Mutations in a minibinder against a PID domain-containing protein

Target, a PID domain-containing protein: MADKELVVSLKDLPFAATVKYLGSQPAKGLWGMKHTRKPVDYLVSLAKNLPPNKVLPIVKLEINLQGLSFQDITNKKDKSPPVMFPIDEISYGVQDLVYTRVFSMIVVTDTDLKNGVPFVCHSFVCESRNQARQITYALAAAFQEYGRQSKLDDSGNKRKKFAIDLRTPEEQAEASEEETEA

Starting minibinder: MKIKLQAVGIGFDRKTQEKVEDLMDELYEAFRRGDYKLAERLIEKIKEEVKKSGPKYFYLNVKVTN

Predicted starting complex, target first:
Amino acid sequence: MADKELVVSLKDLPFAATVKYLGSQPAKGLWGMKHTRKPVDYLVSLAKNLPPNKVLPIVKLEINLQGLSFQDITNKKDKSPPVMFPIDEISYGVQDLVYTRVFSMIVVTDTDLKNGVPFVCHSFVCESRNQARQITYALAAAFQEYGRQSKLDDSGNKRKKFAIDLRTPEEQAEASEEETEA
Amino acid sequence: MKIKLQAVGIGFDRKTQEKVEDLMDELYEAFRRGDYKLAERLIEKIKEEVKKSGPKYFYLNVKVTN
């Protein structure tokens, strides 16, 4: 029972949570805590220094097979429309190792990687570290299903997708072979 | 040319995560340069690091499109 509560899988999508939005900051790369460290530290610092009469926006965050969306619900009478990030525009998601209630993701807003593609880190303060982990699992499940549905590339060349799906050591004994080779 | 990479890791110790992240930066550069032989070697190195440390979960997907 308790172990199953911490893992969110494909069957649990769409996954929704009410969290606080820390904001967004430029990131220096597509993935990795090395690229979320400074954004998260800065955003947390801003949140800690908010004026006494200001609070972080409360958002309804949802992860489904199409991507991640969040909607500012701070003002119950005048809700903004949700902001939607398609699953193929999200490159990384992580429960922060320093601020364990913080979930962060890196979104790619420009696809021309030869000219310095802008990467944006979005960060959220969850109600608990367990919730932050659940959101991270939900994103992982969405990524996996997105990768599975895209198994046949319309290009037949060597630049096909590479996918690695590794689980716990106990589950990896008969792990699936890579679906593609370069 | 577009290169899309998606990764999620859960349960890494810090040292292993840093090493895997450095390898992923190298992997991105290898794909960007078209050095697919190096990319294959880097993928194998990432697999080795992940297997040694045993995170709860690791997913990496790379897509290259025109």
């Amino acid at each position: 029972m308790a172990d199953k509560e911490l893992v969110v899988s494909l069957k649990d999508l769409p996954f929704a949570a009410t969290v606080k939005y820390l904001g967004s900051q430029p990131a220096k790369g597509l993935w990795g805590m090395k690229h979320t460290r400074k954004p998260v530290d800065y955003l947390v610092s801003l949140a800690k220094n908010l004026p006494p009469n200001k609070v972080l926006p409360i958002v309804k965050l949802e992860i489904n097979l199409q991507g991640l969306s969040f909607q500012d619900i701070t003002n119950k009478k005048d809700k903004s429309p949700p902001v939607m990030f398609p699953i193929d525009e999200i490159s990384y998601g992580v429960q922060d190792l320093v601020y364990t209630r913080v979930f962060s993701m890196i979104v790619v807003t420009d696809t021309d990687l030869k000219n310095g593609v802008p990467f944006v880190c979005h960060s959220f303060v969850c109600e608990s570290r367990n919730q932050a982990r659940q959101i991270t699992y939900a994103l992982a499940a969405a990524f996996q299903e997105y990768g599975r549905q895209s198994k046949l590339d319309d290009s037949g060349n060597k630049r096909k997708k590479f996918a690695i799906d590794l689980r716990t050591p106990e589950e990896q004994a008969e792990a699936s072979e890579e679906e593609t080779e370069a | 040319m577009k290169i899309k990479l998606q990764a999620v890791g859960i349960g890494f110790d810090r040292k292993t995560q840093e090493k895997v992240e450095d390898l992923m930066d190298e992997l991105y550069e290898a794909f960007r340069r078209g050095d697919y032989k190096l990319a294959e070697r880097l993928i194998e190195k990432i697999k080795e690091e992940v297997k040694k440390s045993g995170p709860k979960y690791f997913y990496l997907n790379v897509k290259v499109t025109n």

The complexes described here are computer models, and every binding outcome is a prediction drawn from them rather than a measurement.

The first mutant is K2Y+K56I. The binder's Lys2 and Lys56 only graze the target's Thr111 and Tyr137, respectively. The predicted effect is neutral, so the starting design remains the running best. Tyr2 rests on target Lys114 and Ile56 brushes Leu166, but the pose shifts and the binder's second helix loses contacts, perhaps offsetting any gain.

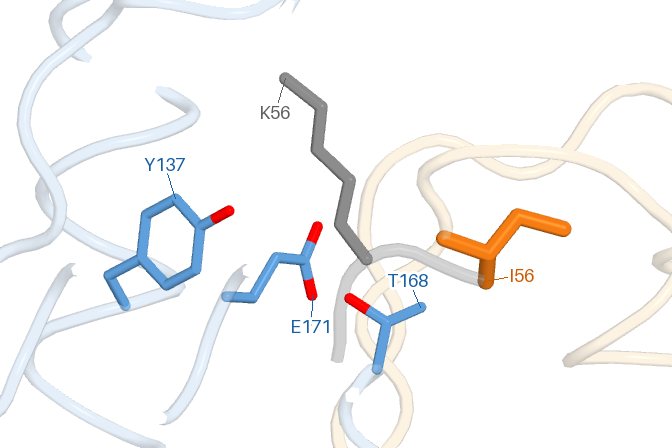
K56I near target Tyr137, Thr168 and Glu171, with the old side chain gray, the new one orange and target residues blue. Each close-up shows one of several predicted models, with close polar atoms joined by dashes; a bond that most other predictions lack is treated as absent in the text.

In K4I+Q6V+M24I, binder Lys4 starts out salt-bridged to target Asp88, Gln6 bonds to the Ile87 backbone and contacts Phe143 and Tyr146, and Met24 lies against Trp31. The mutant comes out level in the prediction. Both polar links disappear, while Val6 and Ile24 add packing around target Ile90 and Leu30, which may compensate.

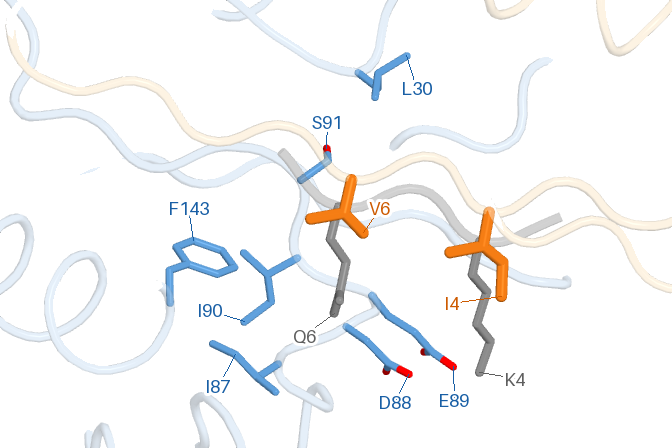
Q6V and K4I beside target Ile87, Asp88, Ile90 and Phe143.

Y57I+Y59K+L60A alters the binder's second strand, where Tyr57 and Tyr59 cover target Ala140, Phe143 and Gln144, and Leu60 pairs with Ile164. It is predicted to weaken binding. No reliable pose emerges; the loss of large nonpolar surfaces is a plausible cause, though the mutations cannot be separated.

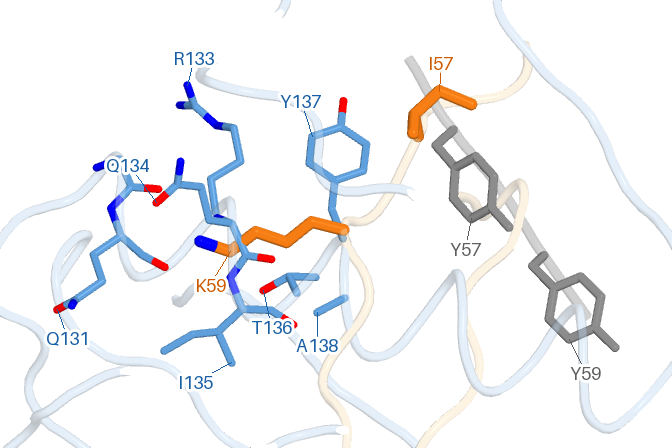
Y57I and Y59K, overlaid on the earlier pose, near target Arg133, Thr136 and Tyr137.

M1L+K4F replaces binder Met1, which has no stable contact, and Lys4, the partner of target Asp88. Predicted binding is essentially unchanged. Leu1 skims target Thr111 and Asp112, and Phe4 lies against Asp88 and Tyr146, again suggesting that the salt bridge is replaceable.

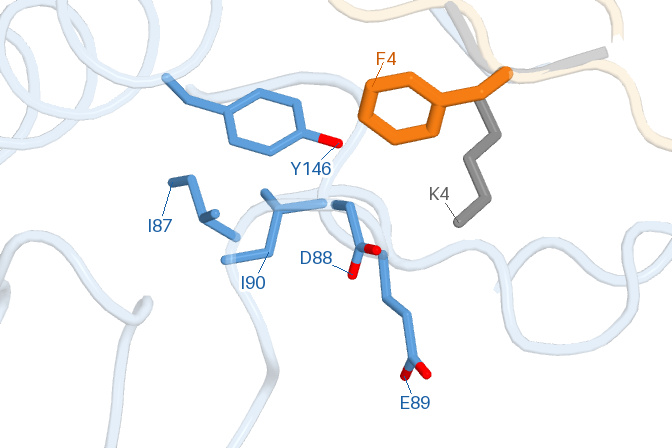
K4F beside target Asp88 and Tyr146.

E21Y+K47E changes both binder helices: Glu21 hydrogen-bonds to the backbone of target Met33 and Lys34, and Lys47 leans on Ile164. The prediction shows no clear difference. In a shifted pose, Tyr21 trades those bonds for packing on target Trp31, Gly32 and Tyr92, while Glu47 still reaches Ile164.

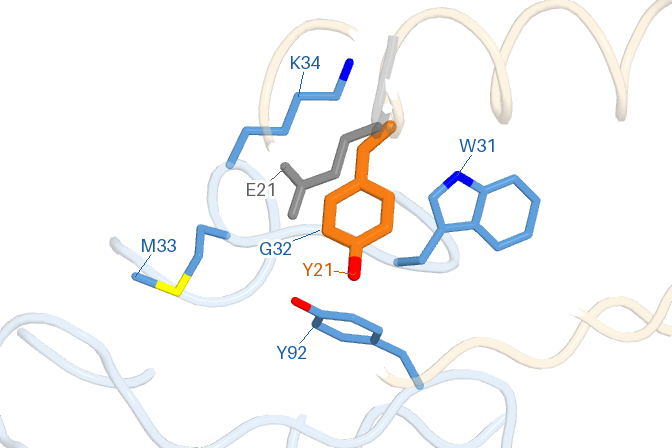
E21Y among target Trp31, Gly32, Met33, Lys34 and Tyr92.

K2L+V64F concerns the binder's ends, where Lys2 and Val64 scarcely reach target Thr111 and Arg159. The predicted effect is neutral. The pose moves, with Leu2 meeting target Asp110, Leu113 and Lys114 and Phe64 meeting Arg159. Extra packing on these largely charged edges seems to be worth little.

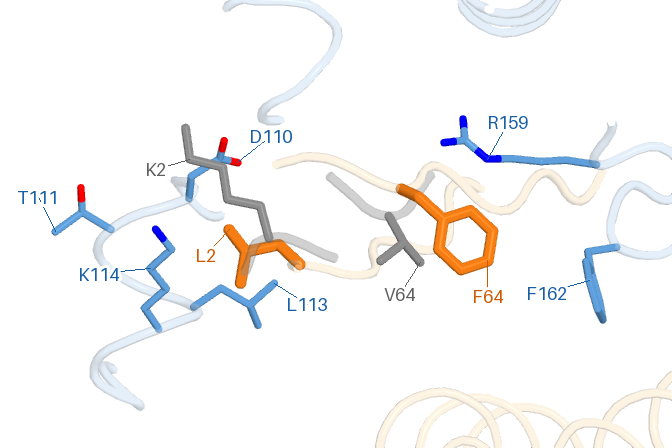
K2L and V64F with target Asp110, Leu113, Lys114 and Arg159.

In F31M+F58Y, binder Phe31 initially contacts target Phe162, and Phe58 pairs through its backbone with Leu166. The mutant ties with the running best in the prediction. Met31 keeps its partner and Tyr58 adds contacts with target Trp31 and Arg167; both may be conservative enough to serve as before.

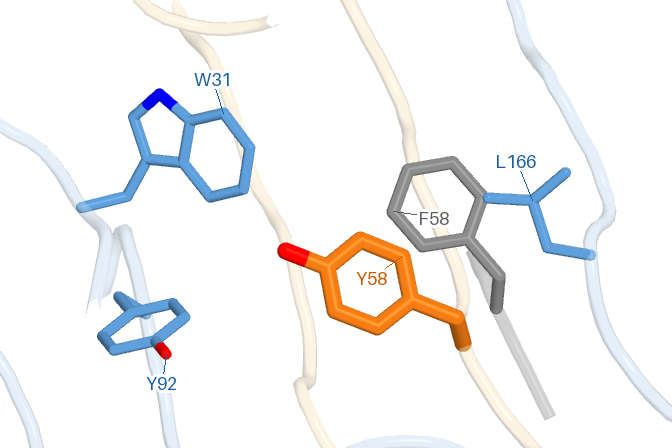
F58Y near target Trp31, Tyr92 and Leu166.

Q6N+I10F acts on the binder's first strand, where Gln6 bonds to the target's Ile87 backbone and Ile10 sits on Thr136 and Tyr137. The predicted effect is positive, and this mutant becomes the running best. Asn6 now bonds to the backbones of both Ile87 and Ile90, while Phe10 lies against Arg133 and Tyr137. The shorter amide may fit the backbone better, and a ring suits arginine and tyrosine neighbours, but either mutation could be responsible.

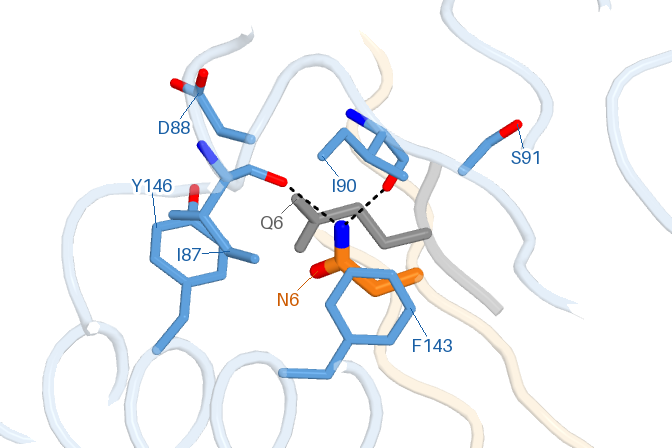
Q6N with target Ile87, Ile90, Phe143 and Tyr146.

L5Y+D25Y replaces binder Leu5, lightly touching target Leu30, Trp31, Ile90 and Ser91, and Asp25, which forms a salt bridge with Lys34 and a hydrogen bond with His35. The mutant comes out far behind in the prediction. With no dependable pose, crowding at position 5 and loss of the charge pair are both only possibilities.

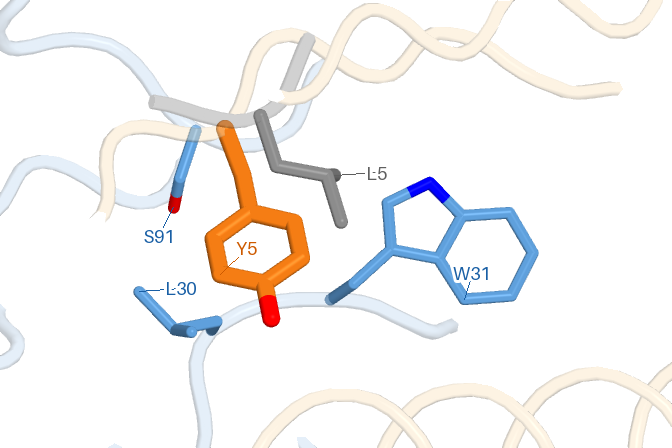
L5Y beside target Leu30, Trp31 and Ser91.

V8F+V64D changes binder Val8, set against target Ala140 and Phe143, and Val64, against Phe162. Predicted binding stays about the same. Phe8 extends to target Tyr92, Gly93 and Leu139, but Asp64 holds no lasting contact, and the shifted pose costs Asn6 its bond to Ile87. Gains and losses may cancel.

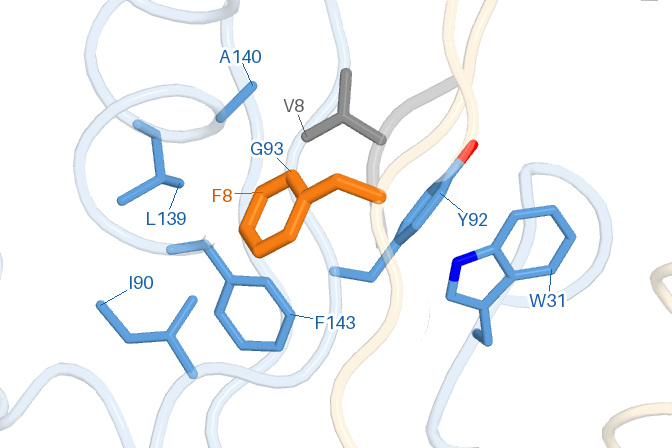
V8F among target Tyr92, Gly93, Leu139, Ala140 and Phe143.

In F10Y+Y57E, the outgoing binder rings are Phe10, on target Arg133 and Tyr137, and Tyr57, on Tyr137 and Ala140 with a hydrogen bond to Gln144. The predicted effect is negative. Tyr10 exchanges Arg133 for Thr136, while Glu57 gives up the ring's contacts and lies near target Glu171. Lost packing and repulsion between like charges are likely contributors.

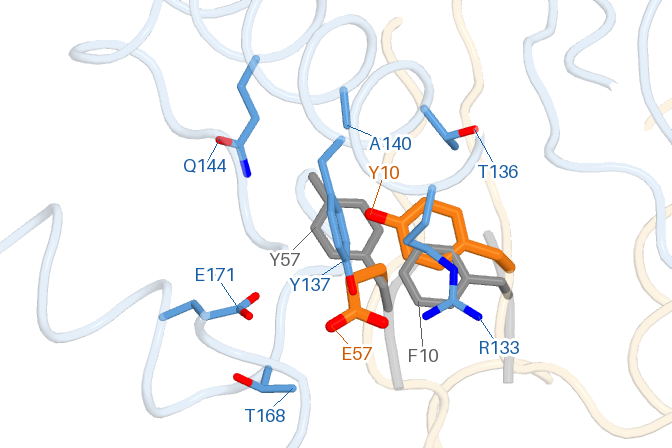
Y57E and F10Y with target Arg133, Tyr137, Gln144 and Glu171.

N6Q+K47G+F58L involves binder Asn6, bonded to target Ile87 and Ile90, Lys47, resting on Leu166, and Phe58, on Leu166 and Trp31. It is predicted to weaken binding sharply, and the model finds no trustworthy pose. Since the starting design accommodates Gln6, suspicion falls more on a helix-destabilizing glycine or the missing ring at 58.

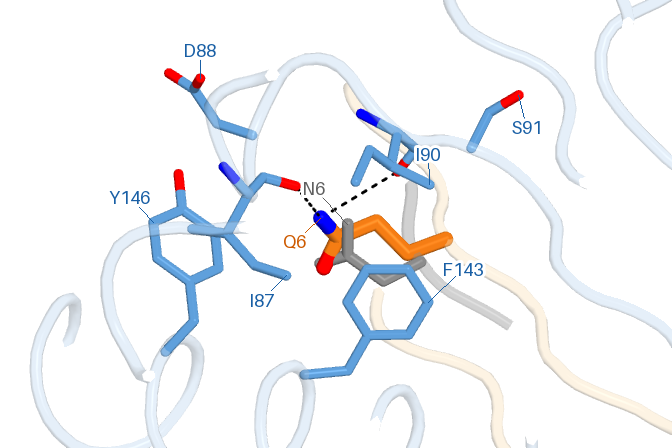
N6Q beside target Ile87, Ile90 and Phe143.

G9F+P55S+N61F replaces binder Gly9 and Pro55, neither in steady contact, and Asn61, which just grazes the target around Tyr146 and Ala163. The mutant comes out far ahead in the prediction and becomes the running best. Phe9 covers target Trp31, Gly32 and Tyr92, and Phe61 covers Tyr146, Gly147, Ser150 and Asp165; Ser55 remains unengaged. Each ring lies by a target glycine and an aromatic residue, probably filling previously unused space, although their separate shares are unknown.

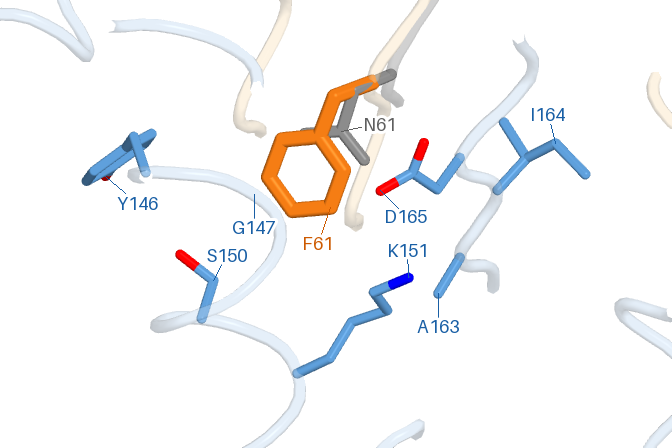
N61F against target Tyr146, Gly147, Ser150 and Asp165.

L5V+E21F+K47Q alters binder Leu5, on target Leu30 and Trp31, Glu21, bonded to the Met33 and Lys34 backbone, and Lys47, on Leu166. The predicted effect is strongly negative. Val5 and Gln47 keep their partners, but Phe21 loses the bonds and occupies target Gly32 and Tyr92, which Phe9 leaves. The rings may compete for one site, which would explain why Tyr21 is tolerated while position 9 is still glycine.

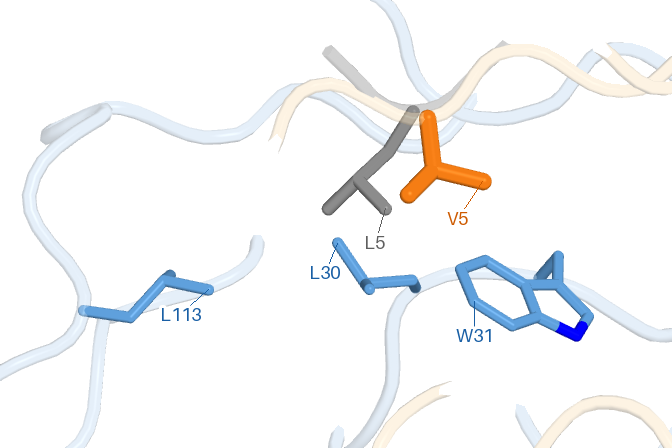
L5V with target Leu30, Trp31 and Leu113.

Q17Y+F61N+K63E changes binder Gln17, touching target Met33, Phe61, spread over the Tyr146 patch, and Lys63, salt-bridged to Asp154. The mutant comes out behind in the prediction. Tyr17 adds target Leu97 and Glu63 pairs with Arg159 instead, whereas Asn61 makes only glancing contact. This supports a role for Phe61 without isolating it.

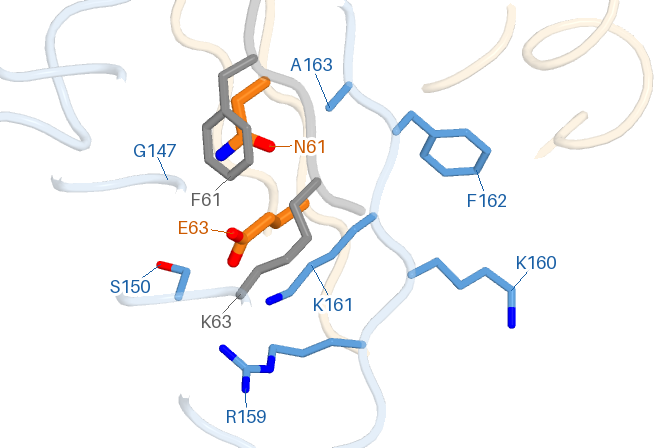
K63E and F61N near target Gly147, Ser150, Arg159 and Lys161.

F9N+Y36F+L60H replaces binder Phe9, on target Trp31, Gly32 and Tyr92, Tyr36, on Lys161 and Phe162, and Leu60, on Trp31 and backbone-paired with Leu166. It is predicted to weaken binding greatly. Phe36 keeps its contacts, Asn9 hydrogen-bonds to Tyr92 but leaves Gly32, and His60 retains the pairing but leaves Trp31. Polar side chains probably suit the surroundings of this tryptophan poorly.

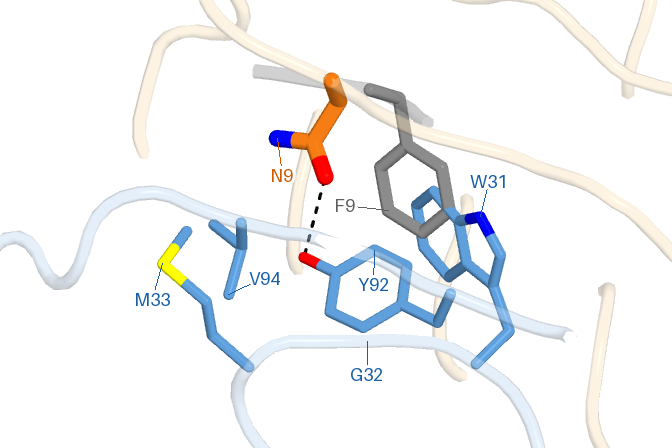
F9N beside target Trp31, Gly32 and Tyr92.

In Y28R+F58V, binder Tyr28 begins against target Leu30, Leu113 and Phe119, and Phe58 against Leu166, with a backbone bond to Thr168. The mutant falls far behind in the prediction and cannot be placed with confidence. A charge in a hydrophobic patch, a smaller side chain at 58, or both could account for this.

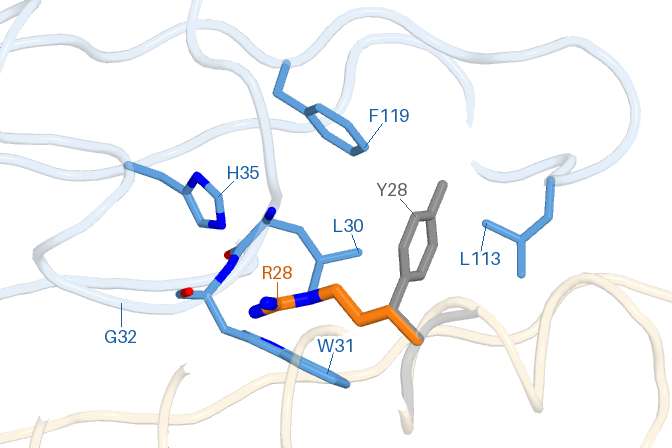
Y28R, overlaid on the earlier pose, near target Leu30, Leu113 and Phe119.

The best design overall carries Q6N+G9F+I10F+P55S+N61F and is predicted, with a confidently modelled interface, to bind far more strongly than the start.

Final minibinder: MKIKLNAVFFGFDRKTQEKVEDLMDELYEAFRRGDYKLAERLIEKIKEEVKKSGSKYFYLFVKVTN

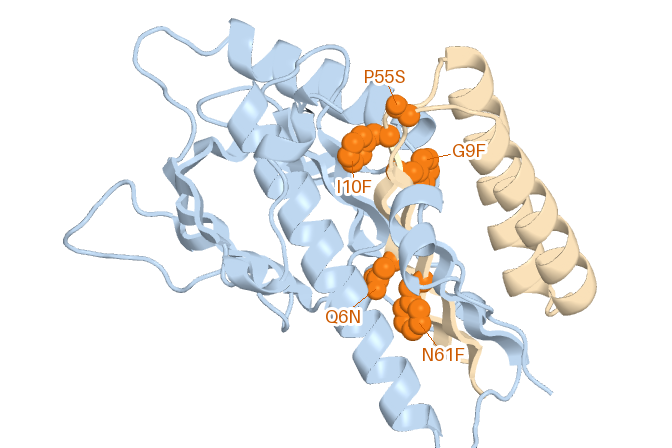
The final complex, with the target pale blue, the binder pale orange and side chains that differ from the start as orange spheres.

The predictions favor a binder whose strands pair with the target backbone at Ser91 and from Phe162 to Thr168, and carry aromatic side chains onto neighbouring surfaces. The best-supported are binder Phe9, on target Trp31, Gly32 and Tyr92, and Phe61, on Tyr146 and Gly147. Also favored are Phe10 by target Arg133 and Tyr137, tyrosines at 28, 57 and 59, a ring at 58, and leucines at 5 and 60 against target Trp31. Polar groups belong where they have partners: binder Asn6 and Glu21 with the target backbone, and Asp25 with target Lys34.

The changes to avoid, all inferred from combined mutations, are small or polar replacements for those rings and leucines, tyrosine at 5 or 25, an acid near target Glu171, glycine at binder position 47, and a ring at 21 alongside Phe9. Added bulk at the binder's ends brings no predicted benefit.